Designing a minibinder against an Aquirufa SRPBCC domain

The target, a ligand-binding SRPBCC domain-containing protein from Aquirufa: MPSFRVKTKIKAPILHIWSLFDQNLLARLSPPFPPIKINRFDGCRRGDLVQLEIKLGFTRLIWDSEITDDFESENKIYFIDEGRRIPLGITFWKHQHILEKIDSRETWIIDHINYSTRSKFLDILLYPLLWGMIIYRKPLYQSILSLP

The starting binder, 77 residues long: DDDDDDDDEKVKKLLKEFQKRVKKLMKKNKKNKKKYRLLKLLYATLKFVAALAKAGANISVEDVKDIFYTVIDYISK

Structure prediction before any mutation:
Amino acid sequence: MPSFRVKTKIKAPILHIWSLFDQNLLARLSPPFPPIKINRFDGCRRGDLVQLEIKLGFTRLIWDSEITDDFESENKIYFIDEGRRIPLGITFWKHQHILEKIDSRETWIIDHINYSTRSKFLDILLYPLLWGMIIYRKPLYQSILSLP
Amino acid sequence: DDDDDDDDEKVKKLLKEFQKRVKKLMKKNKKNKKKYRLLKLLYATLKFVAALAKAGANISVEDVKDIFYTVIDYISK
Repeated sequence: MPSFRVKTKIKAPILHIWSLFDQNLLARLSPPFPPIKINRFDGCRRGDLVQLEIKLGFTRLIWDSEITDDFESENKIYFIDEGRRIPLGITFWKHQHILEKIDSRETWIIDHINYSTRSKFLDILLYPLLWGMIIYRKPLYQSILSLP
Repeated sequence: DDDDDDDDEKVKKLLKEFQKRVKKLMKKNKKNKKKYRLLKLLYATLKFVAALAKAGANISVEDVKDIFYTVIDYISK
């Protein structure tokens, strides 16, 4: 099962960042292509549902996920989204969204993704696309969430 | 910091090194069509990462190492 972790250091306190984890942030993290429409976003708590519509011009793909867990403490906050209906031949999708306090001024955002498909070929074919989508978020996280 | 400029050059150098290593593995595995195809995908992945880095994506040395070793290990299983 392929997996990857992407860590981004943010110059802001953990609770400041957490207060901004909402639909607006999700929209601002979207790449210029493919266009992504947020059809549903309940929130980041266990039981919340999220539906994205990915527009490829010639077709539209639906990405359904559910928040299956969330946790909040002084030093660590996370929530986990898991795929319920995922396109591109993905048979399993788990995305851990993790905030880890470094100190009172800085926080790690960690995106830890596990996914699988039916074949090793498709697993590797999708890897750069999925990884690149997360890497694209790094400068956006920093510009949107950092305090002066 | 000093590390920011050095990190960009380190990333470019590492991507070139990993591309060379994948090319060598492709040559060694010409007879194994399945493994050769997977190595070709890894090579394409590294070129994609290099294009993202050139376009200004914030890619670290750790990111490059993680993608290379994760995929190479997966191909080897």

The binder's second and third helices began against a largely hydrophobic helical stretch of the target, including Phe121, Ile124, Leu125, Tyr127, Pro128 and Trp131. All structures and binding outcomes here came from computer prediction, with nothing measured experimentally. Each mutant was compared with the parent sequence, meaning the best design up to then.

Note on T45A+Y74F: predicted binding went down. The binder's Thr45, in helix 2, had rested on target Pro128, while its Tyr74, in helix 3, had hydrogen-bonded to target Lys120 and Asp123. Both edits removed a hydroxyl, but the mutant could not be placed reliably, leaving the cause open.

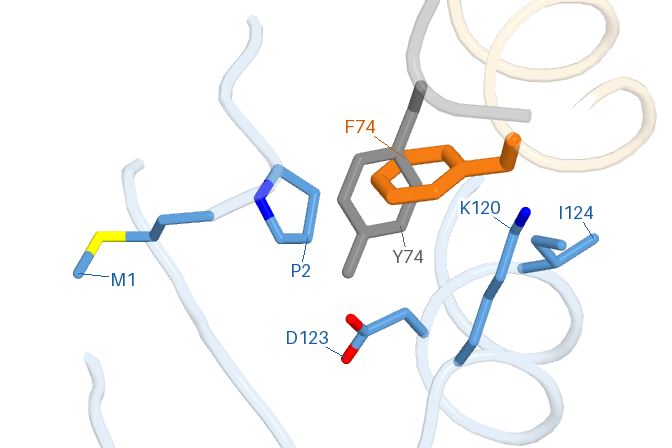
Y74F beside target Lys120, Asp123 and Ile124, with the old side chain gray, the new one orange and target residues blue. Here and below, any dashes link polar atoms that lie close in one sampled model; the text counts only contacts that most of the models share.

Taken alone, V71P was expected to bind less tightly than the parent sequence. Val71 had packed against target Ile124 and Tyr127. No dependable pose emerged; proline, lacking a backbone amide hydrogen, may have disrupted helix 3.

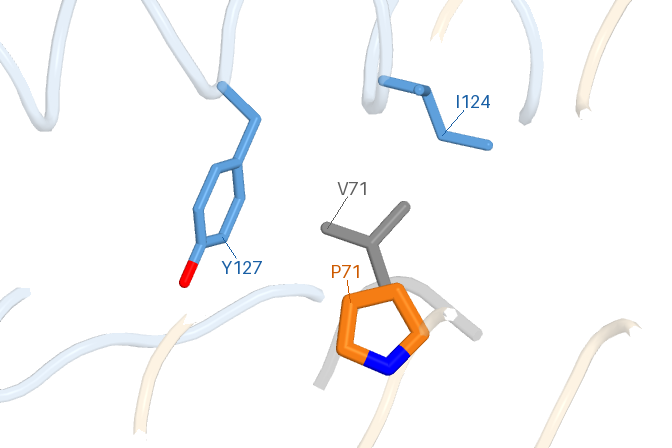
V71P laid onto the earlier pose, near target Ile124 and Tyr127.

L41V+K77R yielded a binder predicted to grip less firmly. Leu41, in helix 2, had touched target Phe121, Ile124 and Leu125, whereas the terminal Lys77 only grazed target Lys120. Shortening the leucine might have cost packing, but the pose was too uncertain to tell.

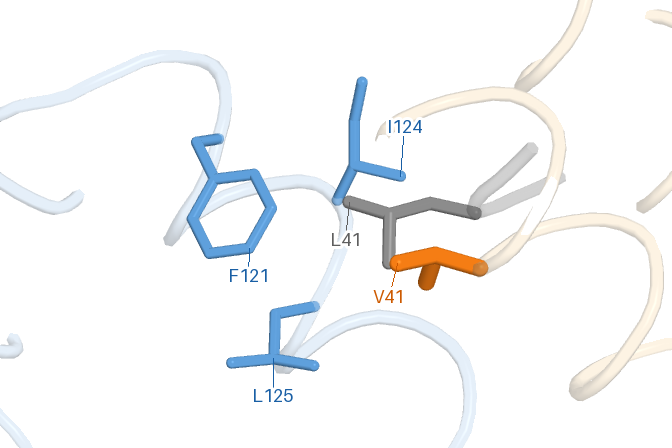
L41V beside target Phe121, Ile124 and Leu125.

Note on L38I+V49A: predicted binding rose sharply. In helix 2, Ile38 kept target Phe121 and Ile124 and exchanged Lys120 for Leu125, while the smaller Ala49 still met target Trp131. The pose shifted, bringing the binder's Lys34 onto Phe121, Thr45 onto Trp131 and Phe48 onto Tyr136, and taking its Leu41 off Phe121 and Ile124. The new seating probably mattered, though neither edit could be credited separately. Both were carried forward.

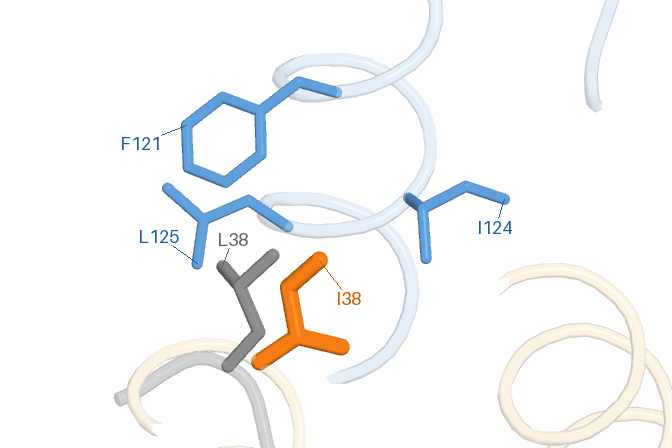
L38I near target Phe121, Ile124 and Leu125, with the old binder laid onto the new pose.

On its own, L41V was expected to bind far more tightly than the new parent sequence, and it was kept. Valine touched target Leu125 and Pro128 just as leucine had, and the binder's Val64 gained target Trp131, which hardly explained so large a gain. The same edit had fared poorly earlier, but alongside K77R and before the pose shifted.

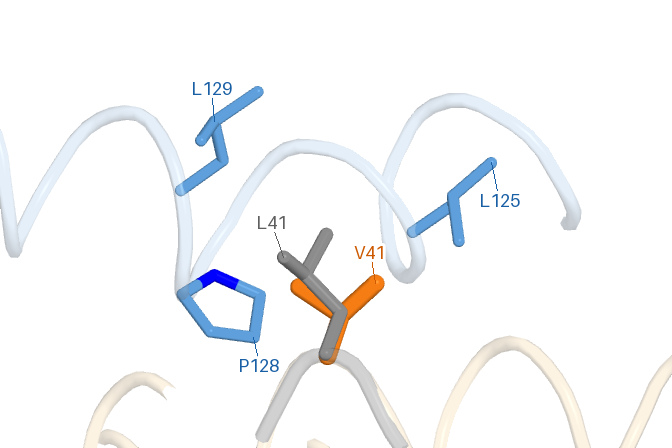
L41V beside target Leu125, Pro128 and Leu129.

T45L gave a binder with a much weaker predicted grip. Leucine still touched target Pro128 and Trp131 but lost threonine's hydrogen bond to the Pro128 backbone, and the binder's Leu42 also left Pro128. The larger side chain probably fitted badly so close to the target helix.

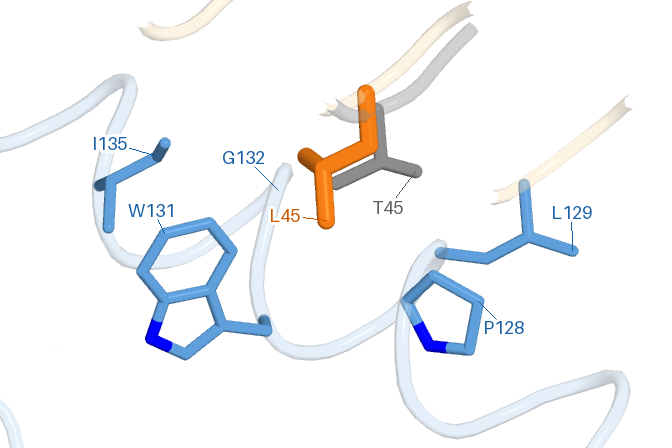
T45L among target Pro128, Leu129, Trp131, Gly132 and Ile135.

Note on R37W+D66L: predicted binding stayed put. Before and after, binder position 37 in helix 2 only brushed target Leu125, and position 66 in helix 3 only brushed target Tyr127. The added hydrophobic surface apparently found little to cover, and the edits were dropped.

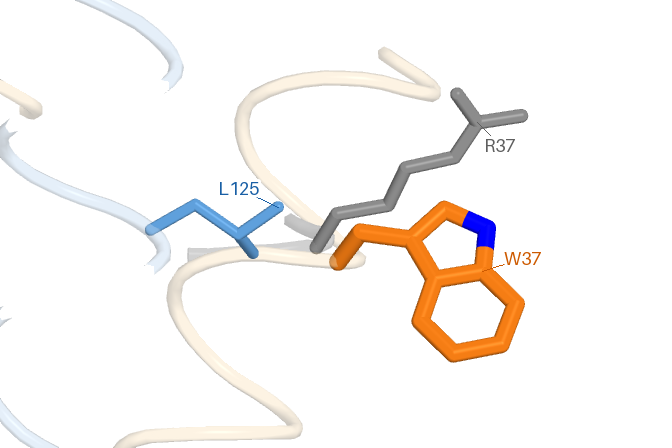
R37W near target Leu125.

The V22T+R37L+D63E mutant was expected to bind more tightly than the parent sequence, and replaced it. Position 22, in helix 1, made no lasting target contact, but Leu37 now packed against target Leu125. In helix 3, Asp63 had leaned on target Trp131; the longer Glu63 reached Val6 on a target strand, hydrogen-bonded to the Lys7 backbone and formed a salt bridge with Lys138. Either set of contacts could have helped. The binder's Thr45 lost its hydrogen bond, suggesting that bond was dispensable.

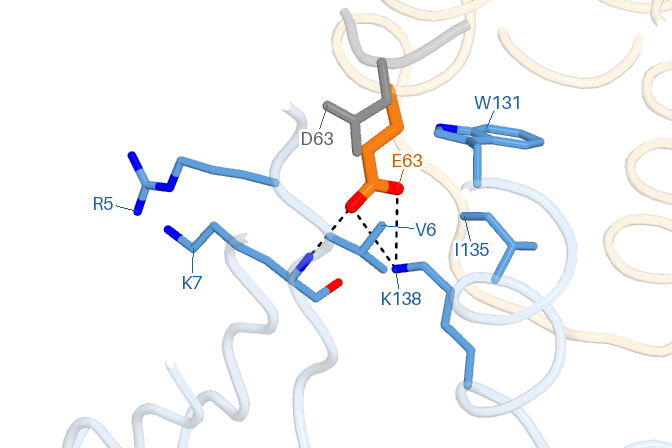
D63E beside target Val6, Lys7, Trp131 and Lys138.

V41L+A49V+K77Q produced a binder predicted to grip about as firmly as before, and was set aside. Leu41 kept target Leu125 but lost Pro128 and Leu129, and Val49 still touched target Trp131. Gln77 removed a positive charge near target Lys120. That relief may have offset poorer packing, or each edit may have mattered little here.

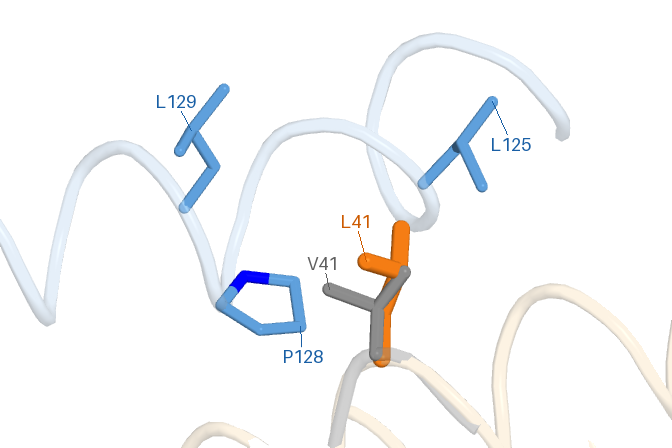
V41L beside target Leu125, Pro128 and Leu129.

Note on V41A: predicted binding held level, so valine stayed. Alanine kept only target Leu129, while the binder's Thr45 regained its hydrogen bond to the Pro128 backbone. Extensive packing at binder position 41 therefore seemed unnecessary in this background.

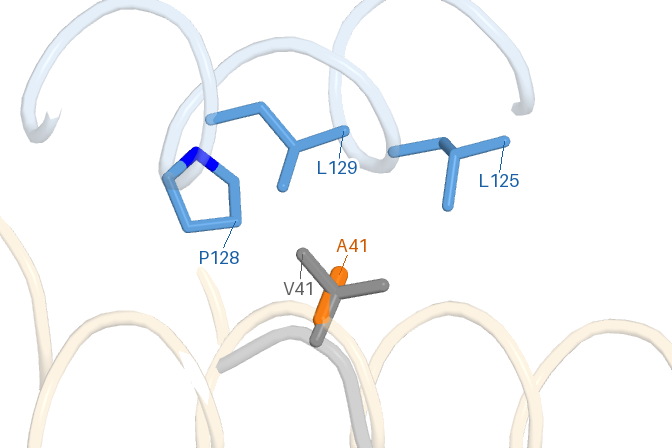
V41A beside target Leu125, Pro128 and Leu129.

The D1N+A49P mutant was expected to bind less tightly than the parent sequence. The binder's terminal Asn1 merely grazed target Lys9, and Pro49 still touched target Trp131. The contacts did not explain the decline, but proline may have strained helix 2.

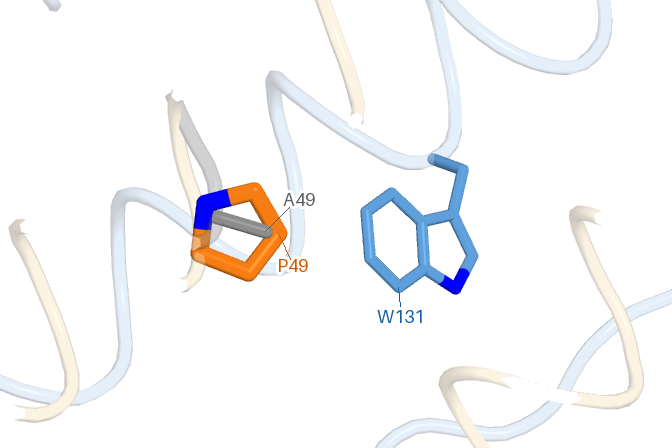
A49P against target Trp131.

L52D+A57T+E63M yielded a binder predicted to grip far less firmly. Leu52, in helix 2, had packed against target Ile135, which aspartate scarcely reached, while the loop's Thr57 kept target Pro139. Met63 touched target Val6 and Trp131 but lost the hydrogen bond to Lys7 and the salt bridge with Lys138. Both the charge placed beside a hydrophobic patch and the lost polar links were plausible causes.

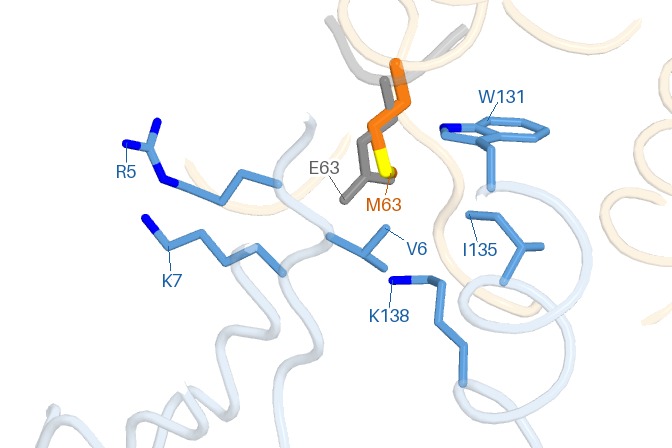
E63M beside target Val6, Lys7, Trp131 and Lys138.

Note on N58L: predicted binding was essentially unchanged, and the edit was not kept. This binder loop residue hydrogen-bonded to target Lys138 through its backbone, which leucine could do as well as asparagine.

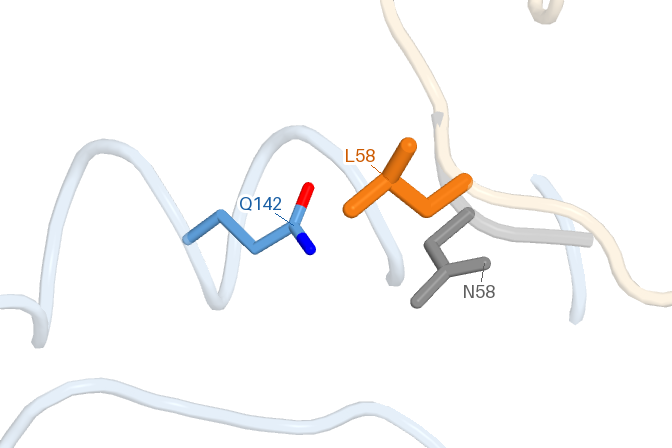
N58L near target Gln142.

The N29F+I67L mutant was expected to bind more tightly and became the parent sequence. Position 29, in helix 1, stayed clear of the target, and Leu67, in helix 3, touched target Tyr127, Pro128 and Trp131 as isoleucine had. Elsewhere, the binder's Phe48 gained target Gly132, Val71 gained Pro128, and Glu63 added a hydrogen bond to Trp131 involving the backbone. Leucine suits helices and may have allowed closer seating, but its effect was not separated from that of Phe29.

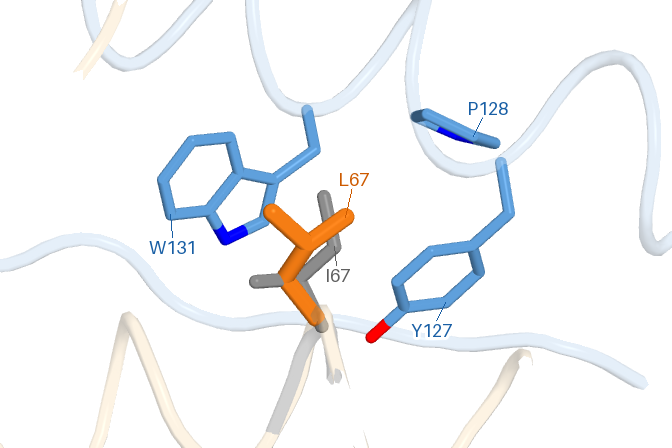
I67L against target Tyr127, Pro128 and Trp131.

K34E+F48M gave a binder with about the same predicted grip, and was passed over. In helix 2, Glu34 touched target Phe121 as lysine had, suggesting that charge mattered little there. Met48 kept target Gly132 but lost Tyr136, so a long, flexible hydrophobic chain seemed an adequate substitute for the ring.

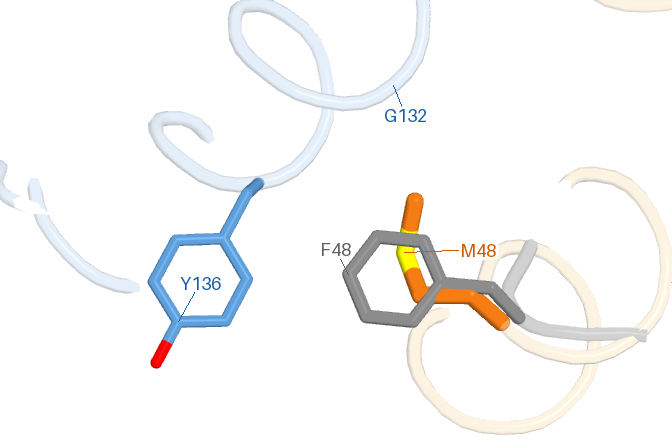
F48M near target Gly132 and Tyr136.

Note on L37M+V71D+K77E: predicted binding stayed level, as did the contacts at these positions, and the edits were discarded. Met37 lay on target Leu125, Asp71 on target Ile124 and Pro128, and Glu77 had no lasting partner. Tolerance of aspartate suggested that binder position 71 was partly exposed.

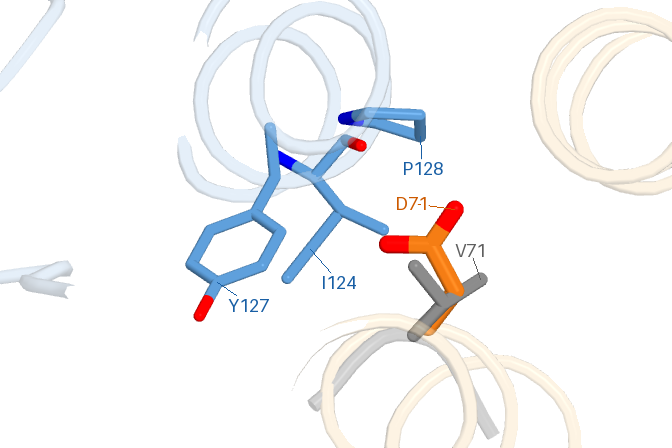
V71D beside target Ile124, Tyr127 and Pro128.

The K34F+I38W+Y74D mutant was expected to bind far less tightly than the parent sequence. The binder's Lys34, Ile38 and Tyr74 had together covered target Lys120, Phe121, Ile124 and Leu125. Two new rings may have crowded this patch while aspartate removed tyrosine's packing, but without a trustworthy pose this remained conjecture.

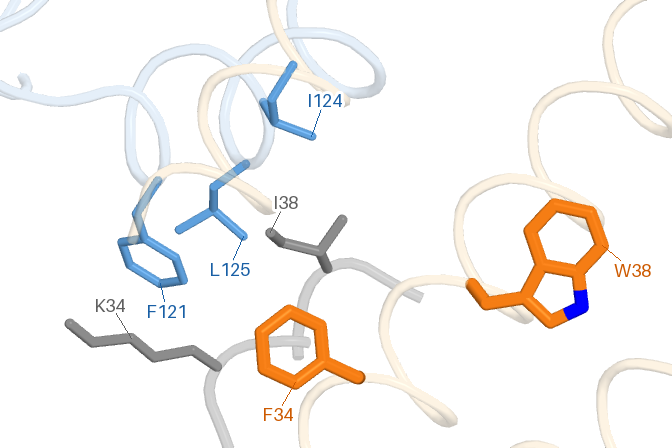
I38W and K34F laid onto the earlier pose, near target Phe121, Ile124 and Leu125.

F48V+V71K yielded a binder predicted to grip less firmly. Val48 lost phenylalanine's contacts with target Gly132 and Tyr136, whereas Lys71 kept target Ile124 and Pro128 and added Tyr127. The short valine was the likelier cause, although the edits were not tested separately.

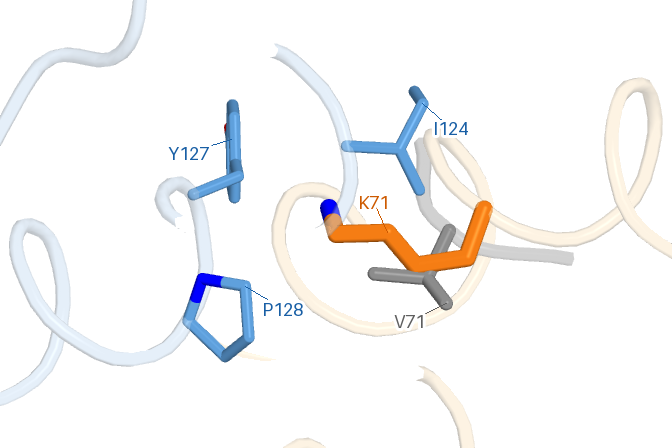
V71K beside target Ile124, Tyr127 and Pro128.

The best design overall carried V22T+N29F+R37L+L38I+L41V+V49A+D63E+I67L. It had a confidently modelled interface and was predicted to bind far better than the start.

Its sequence: DDDDDDDDEKVKKLLKEFQKRTKKLMKKFKKNKKKYLILKVLYATLKFAAALAKAGANISVEEVKDLFYTVIDYISK

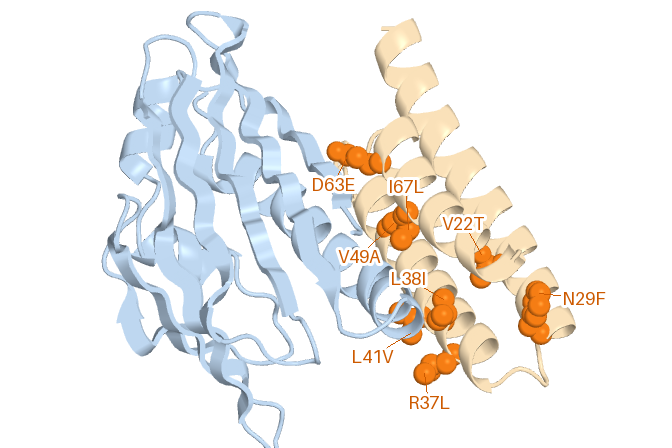
The final complex, with the target pale blue, the binder pale orange and side chains differing from the start as orange spheres.

The predictions favored a closely fitted hydrophobic face on the binder's helix 2. Leu37 and Ile38 covered the target patch of Phe121, Ile124 and Leu125, and compact side chains at binder positions 41, 45 and 49 lay along target Pro128, Leu129 and Trp131. Larger hydrophobic side chains at binder positions 48 and 52 reached target Gly132, Ile135 and Tyr136. On helix 3, the favored design set Leu67 against target Tyr127, Pro128 and Trp131, Tyr74 against Lys120 and Ile124, and Glu63 within reach of Lys138 and the Lys7 backbone.

Binder positions 34, 58, 66 and 77 accepted varied chemistry, as did 71 apart from proline. The predictions argued against proline in the contacting helices and leucine at 45. Less certainly, because these edits came in groups, they also disfavored a bulky ring at 38, a short side chain at 48, aspartate at 52 or 74, and losing the acid at 63.